Target, the probable GTP-binding protein EngB from bacteria: MNATFILSAAKPEQFIKSSLPEICFAGRSNVGKSSMINKILNRKNLVKVGNTPGKTRLVNFFNIDDKYIFTDLPGYGYAAVSKSERAAWGRLIEYYFAKRENLSLCVLLLDIRRVPNDDDMKMIAAMQSRNVPLISVLTKADKLSNNDKAKQIKIISEKTGIDKANLIVFSAVTGTGKEQIWQEIEKITAI
Starting binder, a 63-residue minibinder of three helices: MKKSKREKELEREFRKLMRLYRKWERTGDEKIFEEYQKLTLEMLEKFTPEEMLKEYYKFKKSQ

Co-folded model of the target and the binder:
Amino acid sequence: MNATFILSAAKPEQFIKSSLPEICFAGRSNVGKSSMINKILNRKNLVKVGNTPGKTRLVNFFNIDDKYIFTDLPGYGYAAVSKSERAAWGRLIEYYFAKRENLSLCVLLLDIRRVPNDDDMKMIAAMQSRNVPLISVLTKADKLSNNDKAKQIKIISEKTGIDKANLIVFSAVTGTGKEQIWQEIEKITAI
Amino acid sequence: MKKSKREKELEREFRKLMRLYRKWERTGDEKIFEEYQKLTLEMLEKFTPEEMLKEYYKFKKSQ
């Protein structure tokens, strides 16, 4: 698998234009999004893990085998950010979903241990505005027993309205769920 | 035809950007990632995404 960084964007006018099918990845800061992307690509540091407070938040574009664009959206949620920074970030995300013509799959990362919050529900609404498939990857599954996983899957499905069939249990530690995520990604190349 | 001064600058800076990113990936050194990010922001103020994407494919082809 040949995955390469293309470039970053801080503003909507900096977004690349590509004819390749695009998969976007979103989630709360520290949900494990970067670790998941690295794991499914068999890379250690392709996507930077962790956010540093006060640093510019970027949208990152990656070329995957000349078949896909992976778009790593900046994490959401509250660490010490101003109202103006949060508003600018919201406008960037809104513009992204309004304008990306080749967006073909939305991937929302949720921590399996938590009940989705209002920020998660806002992101779901933004993704659903695109009328493309939406899956959710439930991260940190290695932290729960099988009984607790089943309980949380039900809670998350009910809260989000996402069918259980579109929830994929994932662990970056064990690699659980990697093949299932790829099965969903590969469905979009049939189009 | 001959490359403009702008085109030469873009080619040079983009190759530097790609070398930083590969070094970051190889080492995990956060100081290298900070250098990469600083250069990225500087380049995004000077060059369009179209120019940078064209340079990306040129660089990729040369590998």

The site on EngB brings several surfaces together. A strand supplies target residues Thr4 to Ser8, with Phe62 and Asn63 on another strand. The loop from Arg43 to Lys48 adds positive charge around the greasy Leu46. Target Glu13 to Lys17, Leu58 and Asp66 complete the patch.

In the starting design, binder helix 1 reaches target Phe5 and the Arg43–Lys48 loop through Met18, Tyr21, Trp24 and Glu25. Helix 2 lies across Lys48, Phe5, Ser8, Leu58, Thr56 and Gln14. Helix 3 covers Gln14 and Phe15 with Pro49, then Thr4, Ile6, Asn63 and Asp66 with Tyr56 and Lys60.

Every structure and every effect on binding given here is a plausible estimate computed by a structure prediction model, not a laboratory measurement. Each step changes the parent sequence, the best design so far, and a change is carried forward only if it becomes the new best.

### Step 1: positions 25, 34 and 49

What do three mutations do together: glutamate 25 to glutamine (helix 1), glutamate 34 to aspartate (helix 2) and proline 49 to alanine (helix 3)?

Prediction: binding is greatly reduced, and the parent sequence stays. Glu25 forms a salt bridge with target Arg43, packs on Asn45 and Leu46, and hydrogen-bonds to Asn45 through its own backbone. Gln25 keeps only that backbone bond, probably because a neutral side chain cannot pair with arginine's charge. Ala49 still packs on Gln14 but loses Phe15, while residue 34 has no steady contact before or after. The separate contributions cannot be untangled.

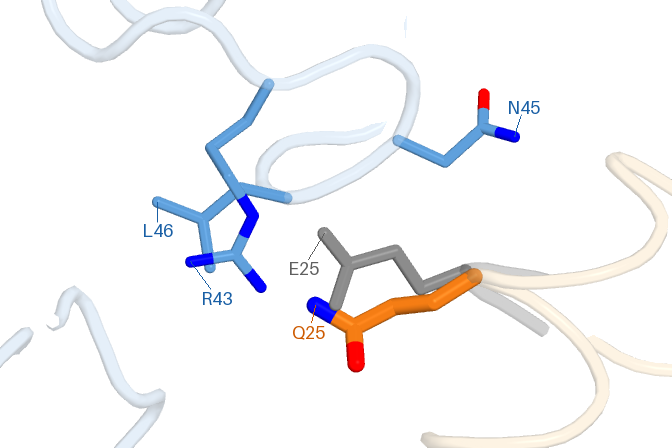
Glutamate 25 to glutamine, with the old side chain in gray, the new one in orange and target residues Arg43, Asn45 and Leu46 in blue. Here and below, any dashes link polar atoms that lie close in one sampled model; the text counts only contacts that most of the models share.

### Step 2: position 30

How does the single mutation glutamate 30 to tyrosine, at the start of helix 2, affect the interface?

Prediction: the mutant is expected to be a weaker binder, so the parent sequence is kept. Glu30 makes a salt bridge with target Lys48. Tyr30 still packs on that lysine, but without a negative charge to match it, which is a likely reason for the loss. Elsewhere, binder Met18 no longer packs on Phe5, and Tyr36 loses its hydrogen bond to Ser8.

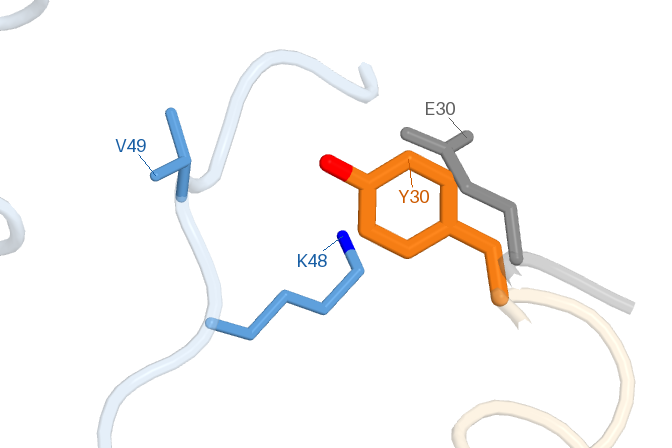
Glutamate 30 to tyrosine, near target residues Lys48 and Val49.

### Step 3: positions 21, 25 and 41

What follows from combining tyrosine 21 to leucine and glutamate 25 to glutamine, both in helix 1, with leucine 41 to histidine in helix 2?

Prediction: the combination is expected to reduce affinity sharply, and it is not carried forward. In the parent sequence, Tyr21 packs on target Phe5 and Leu46 and its side chain hydrogen-bonds to the backbone of Leu46. Glu25 pairs with Arg43, and Leu41 packs on Thr56. None of the three replacements is placed with confidence, so their new contacts cannot be read. Leucine certainly lacks the hydroxyl that tyrosine offers, but the model does not show how much that matters here.

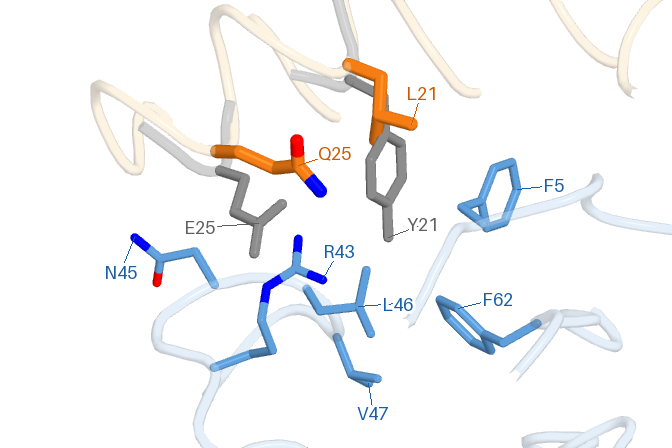
Glutamate 25 to glutamine and tyrosine 21 to leucine, with target residues Phe5, Arg43, Asn45, Leu46, Val47 and Phe62.

### Step 4: position 33

Can leucine stand in for the aromatic ring when phenylalanine 33 to leucine is made in helix 2?

Prediction: the mutation is expected to hurt badly, leaving the parent sequence in place. Both Phe33 and Leu33 pack on target Lys48, so the contact survives in name. One plausible reason for the drop is that an aromatic ring suits a lysine's positive charge better than leucine does. Nearby, Glu34 gains a salt bridge with target Lys55, but Tyr36 loses its bond to Ser8 and Leu41 its packing on Thr56.

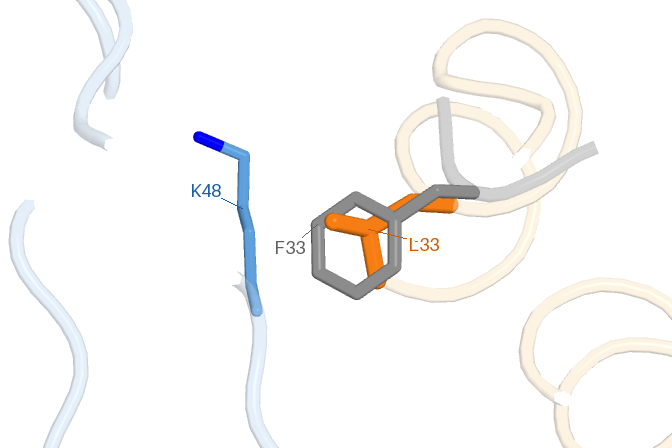
Phenylalanine 33 to leucine, beside target residue Lys48.

### Step 5: position 49

What is the effect of proline 49 to histidine, at the start of helix 3?

Prediction: binding is strongly reduced, and Pro49 remains in the parent sequence. It packs on target Gln14 and Phe15. His49 has no reliably modelled position, so its own contacts say little. Histidine is larger and more polar than proline, and may simply fit this spot less well.

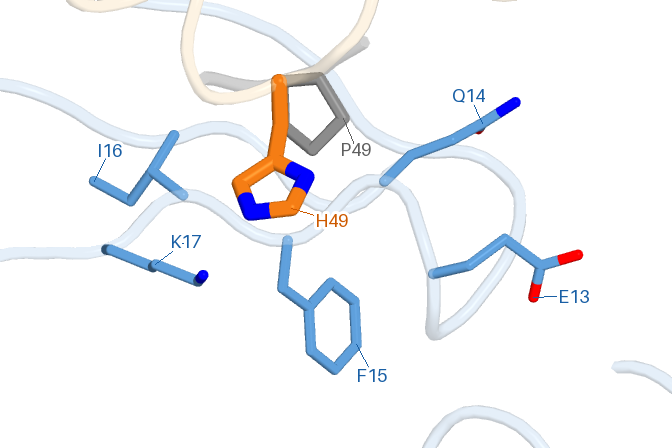
Proline 49 to histidine, with target residues Glu13, Gln14, Phe15, Ile16 and Lys17.

### Step 6: position 44

Does a long, charged side chain work near the end of helix 2, where the mutation is leucine 44 to arginine?

Prediction: no; the mutant is expected to be a much weaker binder, and the parent sequence stands. Leu44 packs on target Gln14. Arg44 keeps that packing and adds a hydrogen bond to the same residue, so the direct contacts look richer, not poorer. The cost may come from placing a bulky charge where a compact, nonpolar side chain sat. Leu41 also loses its packing on Thr56.

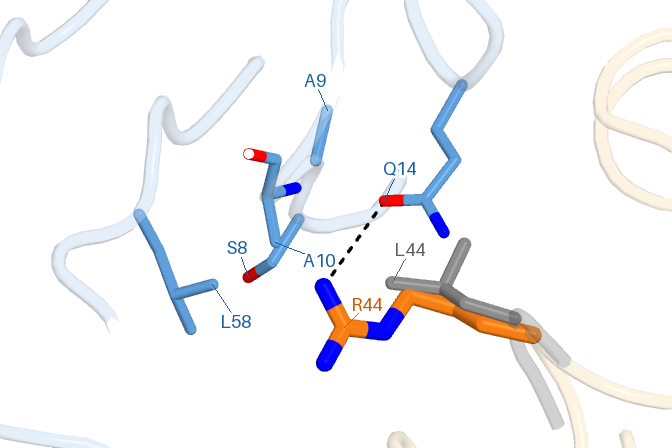
Leucine 44 to arginine, near target residues Ser8, Ala9, Ala10, Gln14 and Leu58.

### Step 7: positions 37, 41 and 60

How does the interface respond to glutamine 37 to glutamate and leucine 41 to isoleucine in helix 2, together with lysine 60 to methionine in helix 3?

Prediction: the set is expected to reduce affinity by a large margin, so none of it is kept. Gln37 packs on target Leu58; Glu37 instead forms a salt bridge with Lys55. Ile41 makes only slight contact with Thr56, where Leu41 packs. Lys60 loses its salt bridge with Asp66, as an uncharged methionine must, and Met60 packs on Thr4. Two new contacts do not rescue the design, and no single mutation can be blamed.

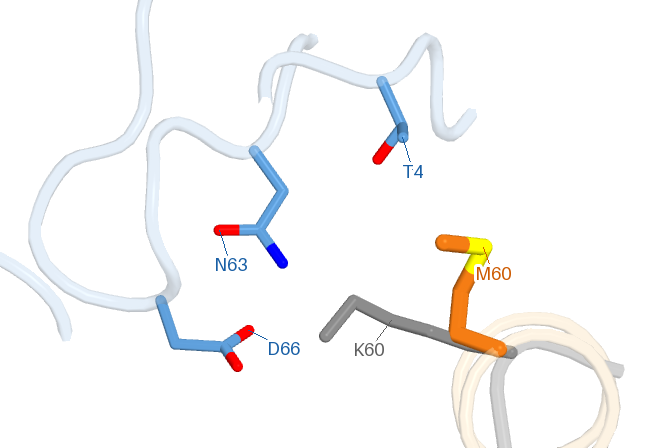
Lysine 60 to methionine, with target residues Thr4, Asn63 and Asp66.

### Step 8: positions 25, 41 and 50

What happens when glutamate 25 to alanine (helix 1), leucine 41 to alanine (helix 2) and glutamate 50 to tyrosine (helix 3) are made at once?

Prediction: a large loss of binding, with the parent sequence unchanged. Alanine has no charge to offer target Arg43, where Glu25 forms its salt bridge, and it is smaller than the leucine that packs on Thr56. These losses probably contribute, but none of the three new side chains is confidently placed. Glu50 has only a marginal contact with Lys17 to begin with.

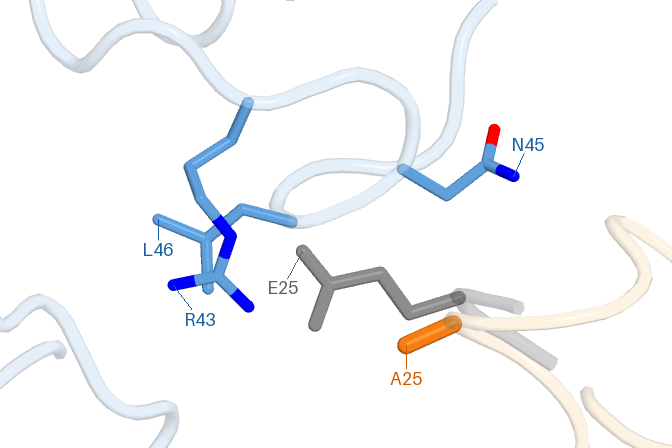
Glutamate 25 to alanine, with target residues Arg43, Asn45 and Leu46.

### Step 9: position 28

Is there anything to gain from glycine 28 to leucine, in the loop between helices 1 and 2?

Prediction: the mutation is expected to hurt, and Gly28 stays in the parent sequence. Leu28 packs on target Asn45, which Gly28 hardly meets, and Glu34 now packs on Lys55. Against that, Glu25 loses its packing on Leu46 and Leu41 its packing on Thr56. A bulky side chain in the loop may disturb its neighbors more than its own contact repays.

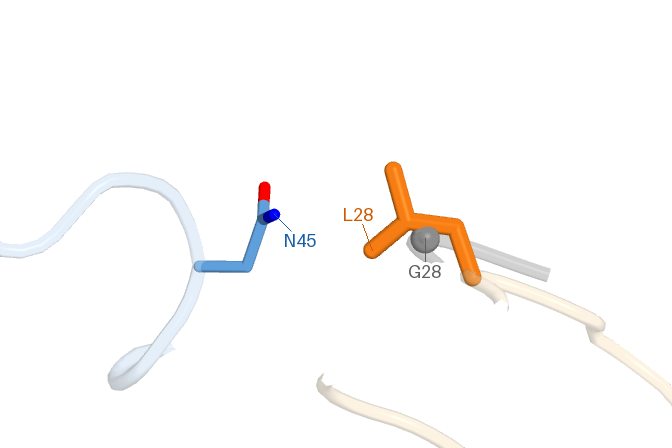
Glycine 28 to leucine, near target residue Asn45.

### Step 10: positions 14, 24 and 56

What is the joint effect of phenylalanine 14 to tyrosine and tryptophan 24 to tyrosine in helix 1, and tyrosine 56 to phenylalanine in helix 3?

Prediction: binding is improved, and all three mutations enter the parent sequence. Tyr14 gains a side-chain hydrogen bond to the backbone of target Ile6, a bond phenylalanine cannot make. Tyr24 packs on Lys48 but gives up Trp24's contacts with Asn45. Phe56 loses hydrogen bonds to Thr4 and Asn63, yet packs on Thr4, Ile6 and Asn63, and Leu53 now packs on Ile6. The gain belongs to the trio, since no mutation is tested alone.

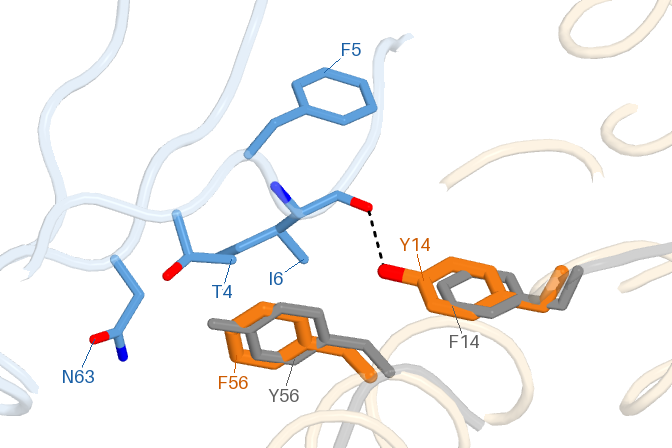
Tyrosine 56 to phenylalanine and phenylalanine 14 to tyrosine, with target residues Thr4, Phe5, Ile6 and Asn63.

### Step 11: position 50

With those three changes in place, what does glutamate 50 to glutamine do in helix 3?

Prediction: binding is essentially unchanged, and the parent sequence keeps Glu50. That residue has no steady contact here. Gln50 packs on target Lys17 and hydrogen-bonds to its backbone, while Pro49 adds packing on Ile16. The extra contacts bring no clear benefit, and the model does not show why.

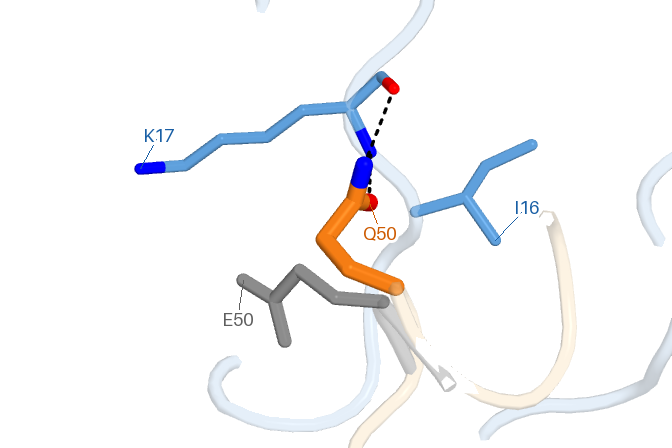
Glutamate 50 to glutamine, with target residues Ile16 and Lys17.

### Step 12: position 44

How does an aromatic side chain fare at position 44, with leucine 44 to tyrosine in helix 2?

Prediction: the mutant is expected to be a weaker binder, so Leu44 is retained. Tyr44 still packs on target Gln14 and gains a hydrogen bond to the backbone of Ser8. However, Pro49 loses its packing on Phe15, and Leu53 its packing on Ile6. Tyrosine's larger size may upset the neighboring fit, outweighing the new bond.

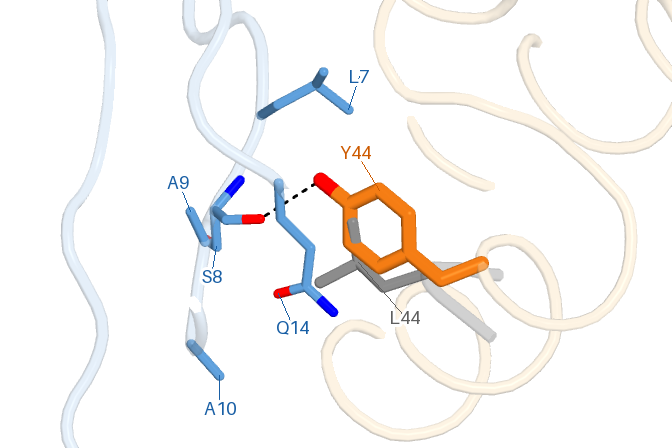
Leucine 44 to tyrosine, near target residues Leu7, Ser8, Ala9, Ala10 and Gln14.

### Step 13: position 36

What does tyrosine 36 to threonine do in the middle of helix 2?

Prediction: it is expected to enhance affinity greatly, and Thr36 joins the parent sequence. The direct contacts alone would not suggest this: Tyr36 packs on target Phe5 and hydrogen-bonds to Ser8, whereas Thr36 has no steady contact. Around it, Leu17 gains packing on Phe5, Tyr24 a hydrogen bond to the backbone of Asn45, and Glu30 packing on Lys48. The smaller side chain may allow neighbors to settle better, but that is only an inference.

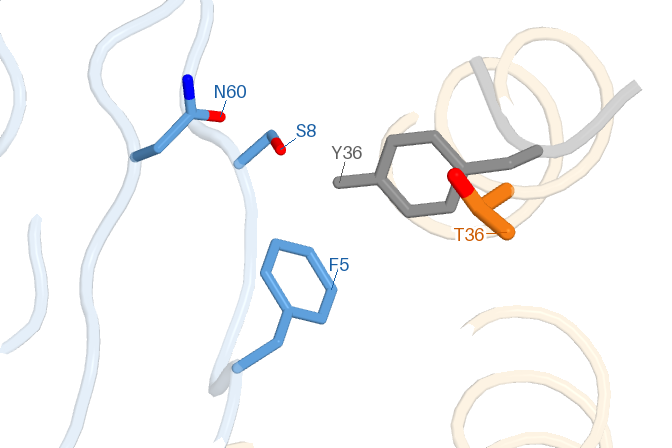
Tyrosine 36 to threonine, with target residues Phe5, Ser8 and Asn60.

### Step 14: positions 21, 41 and 44

In this updated parent sequence, what do tyrosine 21 to glycine (helix 1), leucine 41 to methionine and leucine 44 to valine (both helix 2) do together?

Prediction: binding is markedly reduced, and the parent sequence holds. Gly21 has no side chain with which to replace Tyr21's packing on target Phe5 and Leu46 or its hydrogen bond, a probable part of the loss. Met41 still packs on Leu58, while Val44 keeps Gln14 but drops Leu7. Glu45 gains a salt bridge with Lys11 and a hydrogen bond to Gln14, but Tyr24, Thr40 and Leu53 each lose a contact.

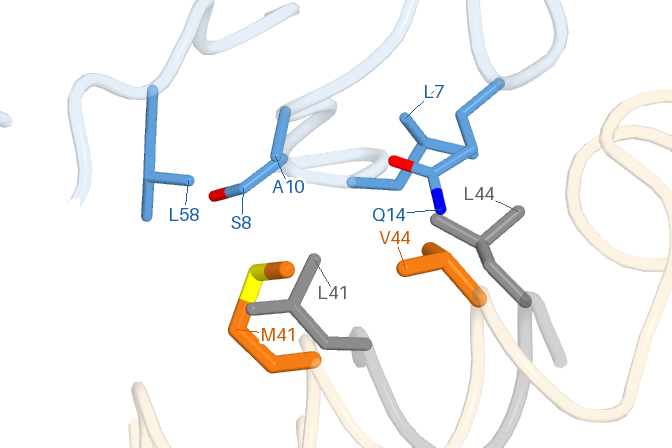
Leucine 41 to methionine and leucine 44 to valine, with target residues Leu7, Ser8, Ala10, Gln14 and Leu58.

### Step 15: positions 14, 40 and 60

What results from tyrosine 14 to glutamate (helix 1), threonine 40 to alanine (helix 2) and lysine 60 to tyrosine (helix 3)?

Prediction: the trio is expected to reduce affinity, and it is set aside. Tyr14 and Thr40 each hydrogen-bond through their side chains to the target's backbone, at Ile6 and Ser8 respectively; Glu14 and Ala40 make no steady contact. Tyr60 packs on Asn2 and Asp66 but, being neutral, cannot keep Lys60's salt bridge with Asp66. Lost polar contacts plausibly explain the result, though their shares are unknown.

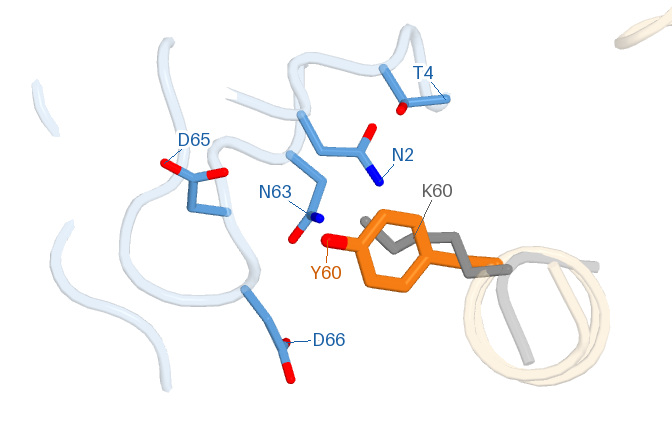
Lysine 60 to tyrosine, with target residues Asn2, Thr4, Asn63, Asp65 and Asp66.

### Step 16: position 18

Does exchanging one nonpolar side chain for another matter when methionine 18 to leucine is made in helix 1?

Prediction: there is no real change, and Met18 stays in the parent sequence. Both residues pack on target Phe5, which fits their similar size and greasy character. Tyr21 also gains packing on Phe62, and Pro49 on Ile16, without a visible benefit.

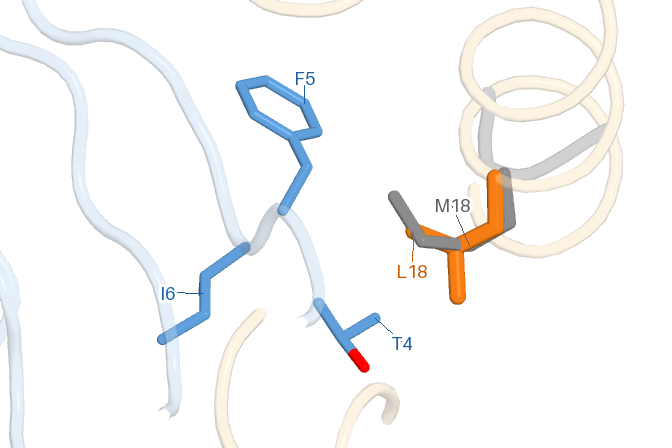
Methionine 18 to leucine, with target residues Thr4, Phe5 and Ile6.

### The design that results

The best design overall is the parent sequence established at step 13. It carries phenylalanine 14 to tyrosine, tryptophan 24 to tyrosine, tyrosine 36 to threonine and tyrosine 56 to phenylalanine, and is expected to be a far stronger binder than the starting design.

Final binder: MKKSKREKELEREYRKLMRLYRKYERTGDEKIFEETQKLTLEMLEKFTPEEMLKEFYKFKKSQ

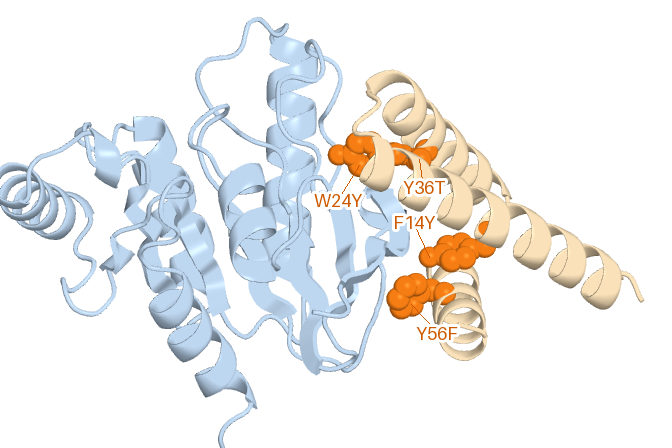
The whole final complex, with the target in pale blue, the binder in pale orange and the side chains that differ from the start as orange spheres.

### What this target wants from a binder

The predictions favor a helix 1 that presents nonpolar residues at 17 and 18 to target Phe5, with methionine and leucine equally good at 18. They also favor tyrosine at 21 and glutamate at 25, facing Leu46 and Arg43. Every replacement at 21 or 25 accompanies a large loss, but always alongside other mutations. Tyrosine at 14 and 24 belongs to a successful trio, so its separate value is uncertain.

On helix 2, the clearest evidence favors an acidic residue at 30 and an aromatic one at 33, both beside Lys48, and leucine at 44. Arginine and tyrosine both do worse at 44 despite added hydrogen bonds. Leucine at 41 looks worth keeping, though it is never tested alone. Threonine suits 36 far better than tyrosine, even without touching the target.

On helix 3, proline is favored at 49, phenylalanine at 56 as part of the trio, and probably a positive charge at 60 to meet Asp66. Position 50 tolerates glutamate or glutamine.

What to avoid is bulk at loop position 28, and the loss of charges that pair with Arg43, Lys48 or Asp66. Nor should contacts simply be counted: several mutations gain one and are still predicted to bind no better, or worse.